The target is a thioredoxin family protein from a Hadesarchaea archaeon.

Target sequence: MIIIEILGTGDAKCRRVEDNCRKALEELGVKGKVVPVYDVDEMVKRKITTSPAVLINGKLVSSGSVPSIQEIKSWLRK

Starting minibinder sequence: MAVLLPLTRQLIDIVVDVYRRHAPGQADEIERALRRVGRGEVEPGTIRELLRPHRAMARKLEGFPEDQTTVRQMIRVLELLLEEVEAQ

Backbone model:
């Protein structure tokens, strides 16, 4: 099962990333979970200073932007 | 401080927008103080004076969960900054 974590401030950009990640999983037919982490303590712990930040199975793949559905799908196929 | 100041700067515009919508009379002063903190002007007294109105705002925002979350994030950053400065 794929775990996609979205760390950040929880603003409109973060919510758009949530939607794009869910759509990417649906379009690929891949079982996965989108986990928003809008928590300052977690961001400090992981040394994440930009929002939104996207982690796939613990690996940072995007920071400071809203990746497209196609970009997310390419990361999920790896 | 290396993580907390960038996080502060990320939150300033979003938090100020919350104040402009819910307490516009406070917004200019809040913005000026937050921007001083974001530049690294981290004084315990300044942080404590910022925490008081932010905590009051968070209580006021019970019906606005996204705005409340934004304010709570700033509260947490300010608390951590205060801890770091006072641990010196």
């Amino acid at each position: 099962m794929i775990i996609i974590e979205i760390l950040g401030t929880g603003d409109a950009k973060c919510r758009r990333v949530e939607d794009n990640c869910r759509k990417a999983l649906e379009e690929l037919g891949v079982k996965g979970k989108v986990v928003p982490v809008y928590d300052v303590d977690e961001m400090v712990k992981r040394k994440i200073t930009t929002s939104p930040a996207v982690l796939i199975n613990g690996k940072l793949v995007s920071s400071g932007s809203v990746p497209s559905i196609q970009e997310i799908k390419s990361w999920l196929r790896k | 401080m290396a993580v907390l100041l960038p996080l502060t700067r990320q939150l300033i515009d979003i938090v100020v927008d919350v104040y402009r919508r819910h307490a516009p009379g406070q917004a200019d002063e809040i913005e000026r103080a937050l921007r001083r903190v974001g530049r690294g002007e981290v004084e315990p007294g300044t942080i404590r004076e910022l925490l008081r109105p932010h905590r009051a705002m968070a209580r006021k925002l019970e019906g606005f969960p996204e705005d409340q979350t934004t304010v709570r994030q700033m509260i947490r950053v300010l608390e951590l900054l205060l801890e770091e400065v006072e641990a010196q």

Every structure and outcome here is a computed prediction, with no experimental confirmation.

Q: Would the V3E/Q10K variant be preferred over the starting design for engaging the target?

A: No, the starting design is predicted to bind far better, and it remains the working design. In the binder's first helix, V3 rests against target V44, K47 and T49, while Q10 hydrogen-bonds to the backbone of target S51. The variant has no reliable placement on the target. Putting charges on this largely uncharged patch may be costly, though either substitution could be responsible.

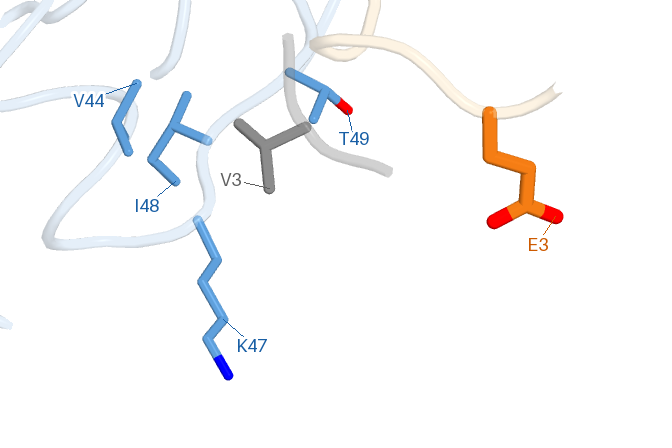
V3E laid onto the earlier pose near target V44, K47, I48 and T49, with the old side chain gray, the new one orange and target residues blue. Dashes in these pictures mark polar contacts in a single prediction; a bond that most other predictions lack is treated as absent in the text.

Q: Briefly, what does L11W/I14N do to binding?

A: It improves predicted binding, and this variant becomes the working design. Both positions lie in the first helix. Binder L11 touches only target T9, whereas W11 spreads across G8, T9, V40 and M43. Binder N14 trades isoleucine's contacts with target T9 and D11 for a hydrogen bond to T9. Meanwhile, binder Q73 leaves target T9 and shifts its backbone hydrogen bonding from G8 and Y38 to V40. A broad ring bridging loop and helix, with a polar partner for threonine nearby, plausibly explains the gain.

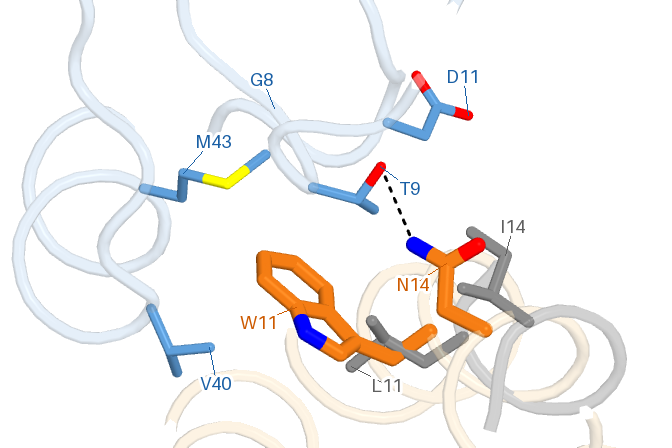
L11W and I14N with target G8, T9, D11, V40 and M43.

Q: Is P6E/R76K good or bad news for binding?

A: Bad news: predicted binding suffers, so the working design stays. Binder position 6, in the first helix, touches target T49 as either proline or glutamate. In the fourth helix, R76 forms a salt bridge with target D41, and K76 keeps it while adding another to D39 and a contact with V40. These contacts do not explain the decline, and an extra salt bridge is evidently no guarantee of improvement.

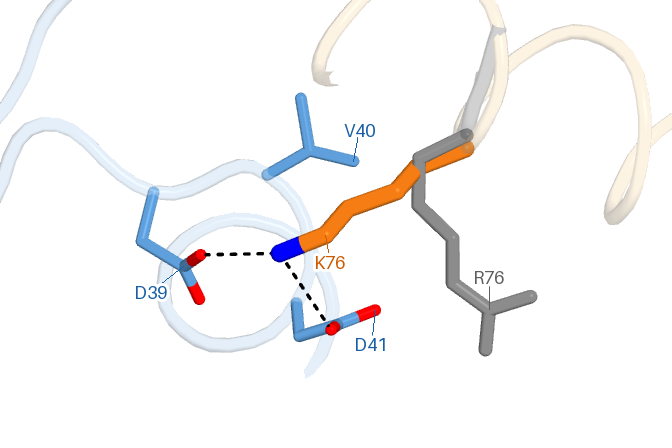
R76K with target D39, V40 and D41.

Q: Would L4G/N14Y engage the target better than the working design?

A: No, the working design is predicted to bind much better and is kept. Binder L4, in the first helix, only grazes target V44, while N14 hydrogen-bonds to target T9. The variant cannot be placed with confidence. Glycine tends to loosen a helix, and tyrosine may be too long to replace asparagine's hydrogen bond, so both are suspects.

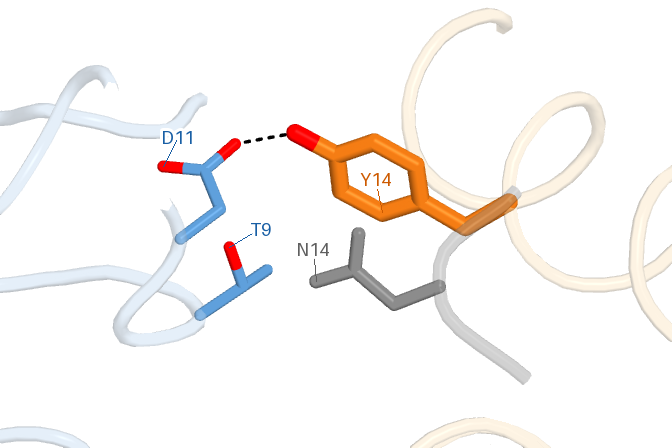
N14Y with target T9 and D11.

Q: What is the effect of L7Y/R76K on binding?

A: It sharply impairs predicted binding, and the pair is dropped. Binder L7, in the first helix, touches target M43. Y7 reaches V40, M43, V44, I48 and T49 and hydrogen-bonds to the I48 backbone, while binder K76 again pairs with target D39 and D41. Binder Q10 and N14 also gain hydrogen bonds to the target backbone. However, binder V3 loses target V44 and T49, and binder Q73 no longer rests against target V40. The bulky ring may win its contacts by displacing its neighbors, although K76 could share the blame.

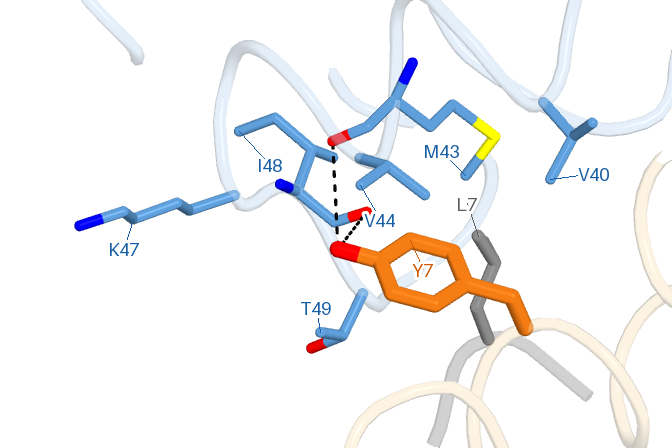
L7Y with target V40, M43, V44, K47, I48 and T49.

Q: Does W11L/Q73L bring good or bad news?

A: Bad news: predicted binding falls steeply, and the working design stands. Binder W11 covers target G8, T9, V40 and M43. Binder Q73, in the fourth helix, lies against target D39 and V40 and hydrogen-bonds to the V40 backbone. No dependable pose emerges for the variant. Leucine offers less surface than tryptophan and cannot make glutamine's side-chain hydrogen bond, so the pair probably weakens two neighboring anchors at once.

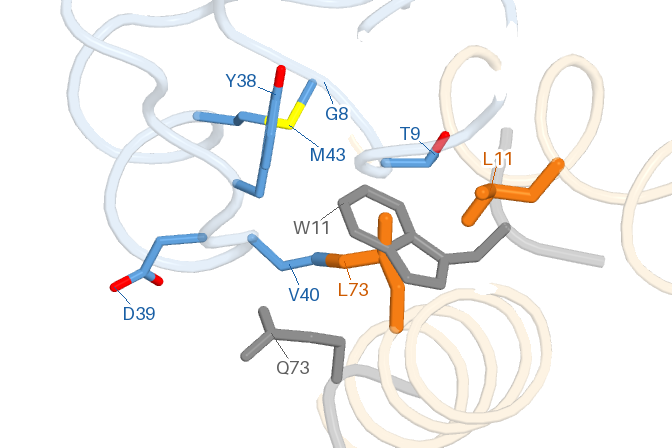
Q73L and W11L with target G8, T9, Y38, D39, V40 and M43.

Q: Would V3I/R76L be preferred over the working design?

A: No, the working design holds its place, with far better predicted binding. Binder V3 sits against target V44 and T49, and binder R76 pairs with target D41. The variant's position on the target is uncertain. Isoleucine adds just one carbon, whereas leucine removes the charge needed for the salt bridge. That makes R76L the likelier cause, though it is not tested alone.

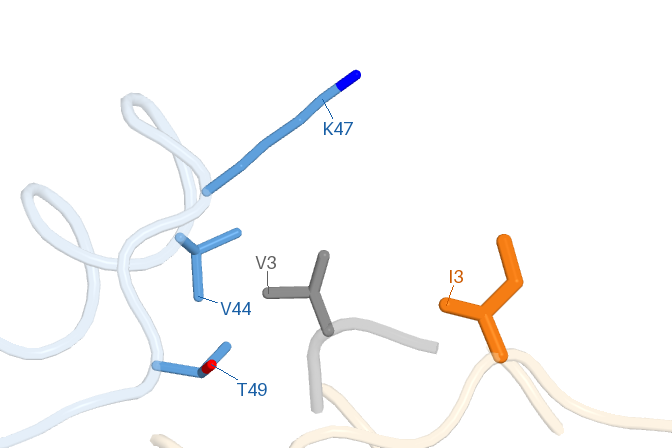
V3I laid onto the earlier pose, with target V44, K47 and T49.

Q: In short, how does Q73K/V77I affect binding?

A: It greatly impairs predicted binding, so neither substitution is kept. In the binder's fourth helix, position 77 touches target V40 as either valine or isoleucine. K73 still touches V40, but hydrogen-bonds to the backbone of target T9 and Y38, where Q73 uses that of V40. Elsewhere, binder L7 loses target M43 and binder N14 loses its hydrogen bond to target T9. Larger side chains in the fourth helix may be nudging the first helix out of position.

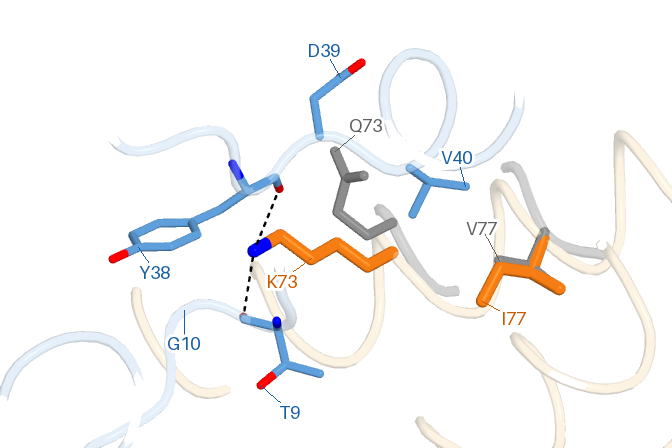
Q73K and V77I with target T9, G10, Y38, D39 and V40.

Q: And Q10H/L80F, is that good or bad news for binding?

A: Bad news: binding is predicted to suffer badly, leaving the working design unchanged. Binder Q10 lies along target T49 and T50 and hydrogen-bonds to the S51 backbone. Binder L80, in the fourth helix, only brushes target V40, D41 and V44. The prediction finds no convincing arrangement for the variant. Rigid rings may fit poorly where these more flexible side chains sit, but there are no new contacts to confirm it.

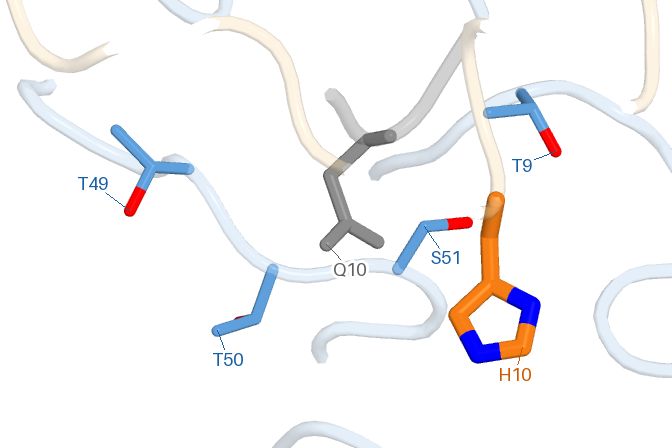
Q10H laid onto the earlier pose, with target T9, T49, T50 and S51.

Q: Would the W11F/N14H variant engage the target better than the working design?

A: No, the working design is expected to bind far better and is retained. The variant yields no trustworthy pose. Phenylalanine is aromatic but may be too small to span target G8, T9, V40 and M43 as binder W11 does. Histidine can form hydrogen bonds, but perhaps not with the geometry binder N14 offers target T9. Chemical resemblance does not seem to be enough for this pair.

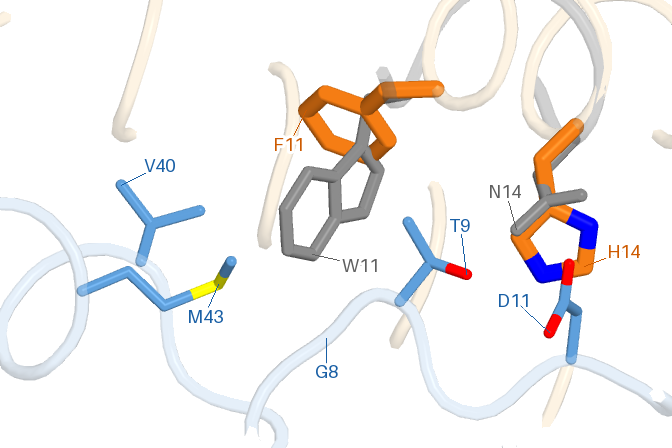
W11F and N14H laid onto the earlier pose, with target G8, T9, D11, V40 and M43.

Q: Briefly, what about L4V/R76V?

A: It severely impairs predicted binding and is set aside. Binder L4 has little contact to lose, just a slight touch on target V44, but binder R76 supplies the salt bridge to target D41. No reliable complex is modelled. Valine cannot replace that charge and suits helices less well than either original residue, so both lost pairing and weaker helices may contribute.

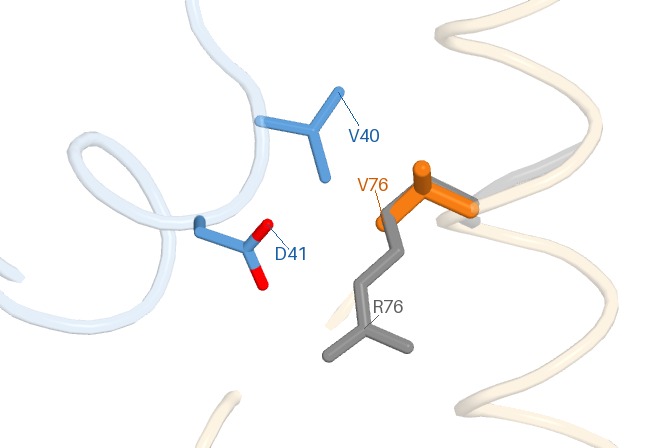
R76V laid onto the earlier pose, with target V40 and D41.

Q: Is Q10M/E66R good or bad news for binding?

A: Good news: predicted binding rises, and this step gives the new working design. Binder M10 gives up glutamine's hydrogen bond to the target S51 backbone, but keeps T49 and T50 and adds packing against T9, M43 and S51. A flexible, nonpolar chain seems to suit the methyl groups and methionine there. In the fourth helix, binder E66 has no lasting target contact, while R66 lies against target R15. Like charges should repel, so that contact does not readily explain the gain, and the two substitutions are not separated.

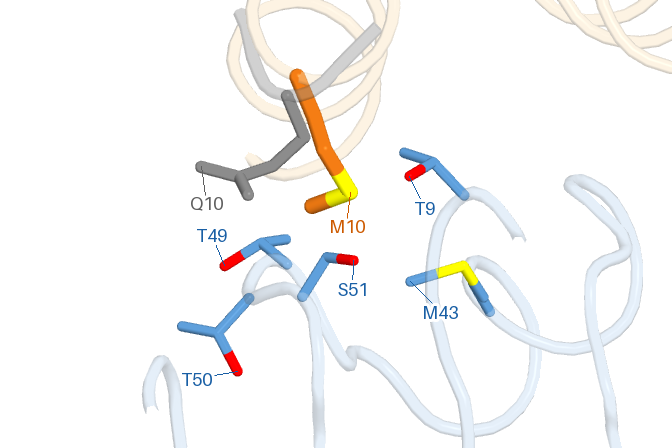
Q10M with target T9, M43, T49, T50 and S51.

Q: Would L7M/M10L be preferred over the working design?

A: Yes, it is predicted to bind better, and both substitutions are carried forward. Binder L7 by now touches target M43, V44 and T49, and M7 keeps these while reaching V40. Binder L10 holds target T9, T49, T50 and S51 but lets go of M43, and binder V3 loses target T49. Exchanging the two residues may put the longer, unbranched chain where it best follows the target's hydrophobic helix face, leaving compact leucine against the loops.

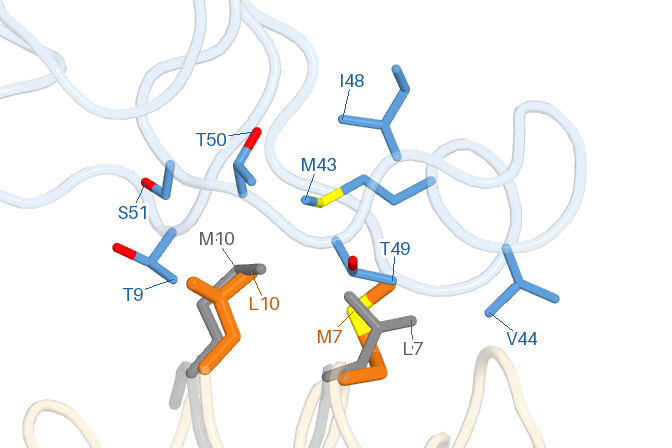
M10L and L7M with target T9, M43, V44, I48, T49, T50 and S51.

Q: What does R76E/L80F do to binding?

A: It strongly impairs predicted binding, so the working design is unchanged. Binder R76 rests on target V40 and D41 and forms a salt bridge with the latter, while binder L80 skims V40, D41 and V44. The variant has no well-defined pose. Glutamate would face the negative charge of target D41, making repulsion a reasonable guess. However, L80F also appears in an earlier steep decline and may contribute.

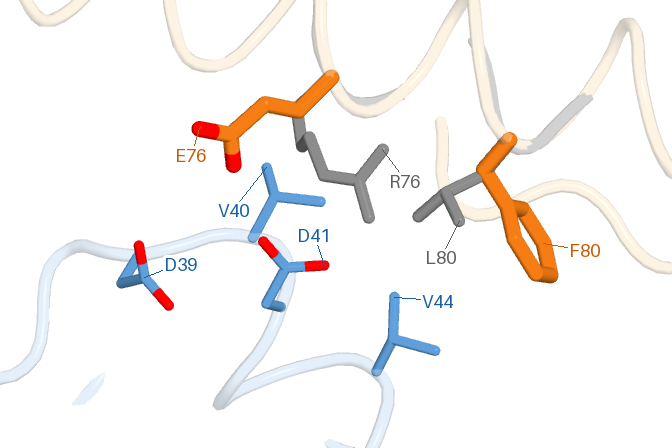
R76E and L80F laid onto the earlier pose, with target D39, V40, D41 and V44.

Q: Does L10N/L80H mean good or bad news?

A: Bad news: predicted binding drops a long way, and the pair is discarded. Binder L10 covers target T9, T49, T50 and S51, whereas N10 retains only S51. Binder H80 goes from leucine's marginal contacts to a hydrogen bond with target D41 and packing against V44. Yet binder V3 loses target V44 and K47, and binder N14 loses its bond to target T9. The first helix appears to lose more than the fourth gains, perhaps because asparagine is too short and polar for position 10.

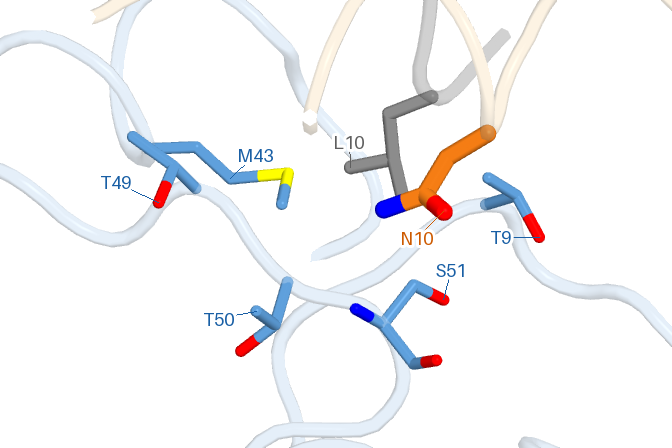
L10N with target T9, M43, T49, T50 and S51.

Q: Would V3Y/M7F engage the target better than the working design?

A: No, the working design is predicted to bind far better and stays. Binder V3 sits against target V44 and K47, but the larger Y3 hardly reaches V44. Binder F7 keeps methionine's contacts with target M43, V44 and T49, exchanging V40 for I48. Binder Q73 also loses target D39. As with tyrosine at position 7, the result suggests that this surface accommodates rings poorly, though neither ring is tested alone.

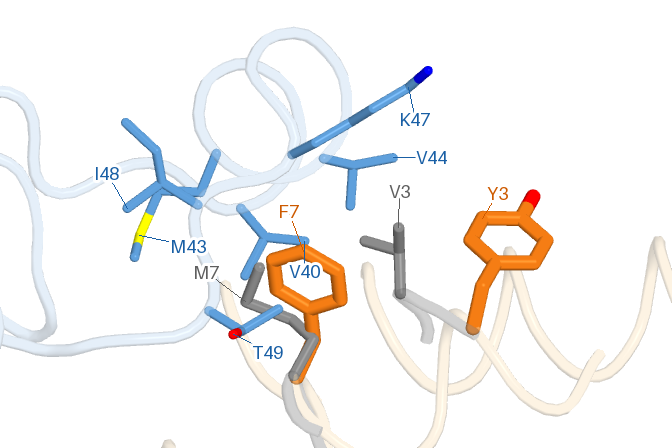
M7F and V3Y with target V40, M43, V44, K47, I48 and T49.

The best design overall carries L7M/Q10L/L11W/I14N/E66R. It has a confidently modelled interface and is predicted to bind far better than the starting design.

Final sequence: MAVLLPMTRLWIDNVVDVYRRHAPGQADEIERALRRVGRGEVEPGTIRELLRPHRAMARKLEGFPRDQTTVRQMIRVLELLLEEVEAQ

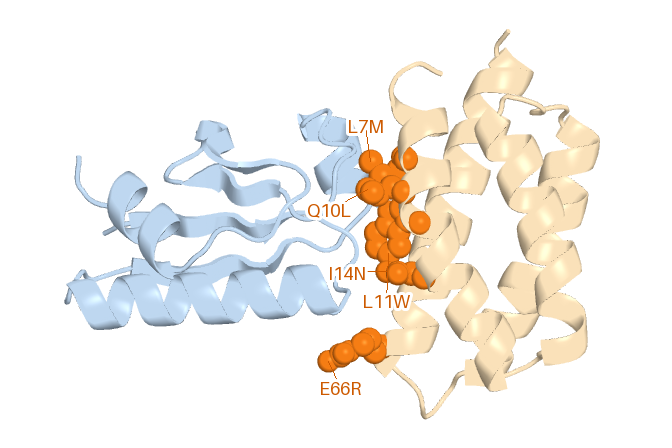
The whole final complex, with the target pale blue, the binder pale orange and side chains that differ from the start as orange spheres.

So what does this target want? The predictions favor a nonpolar stripe along the binder's first helix: small V3 against target V44 and K47, P6 against T49, flexible M7 across V40, M43, V44 and T49, leucine or methionine at 10 against T9 and T49 to S51, and broad W11 over T9 and V40. Beside it, they favor a compact hydrogen-bonding residue, N14, for target T9. In the fourth helix, they favor Q73 bonding to the target V40 backbone, V77 resting on V40 and R76 pairing with D41. Binder R66 is retained, but its value beside target R15 is unclear.

Because every step changes two residues, the cautions are inferences. The predictions disfavor variants with rings at binder positions 3, 7, 10, 14 or 80, a smaller residue at 11, a charged or short polar residue at 10, or replacements for L4, Q73 or R76. They also argue against chasing extra contacts at one position when its neighbors lose theirs.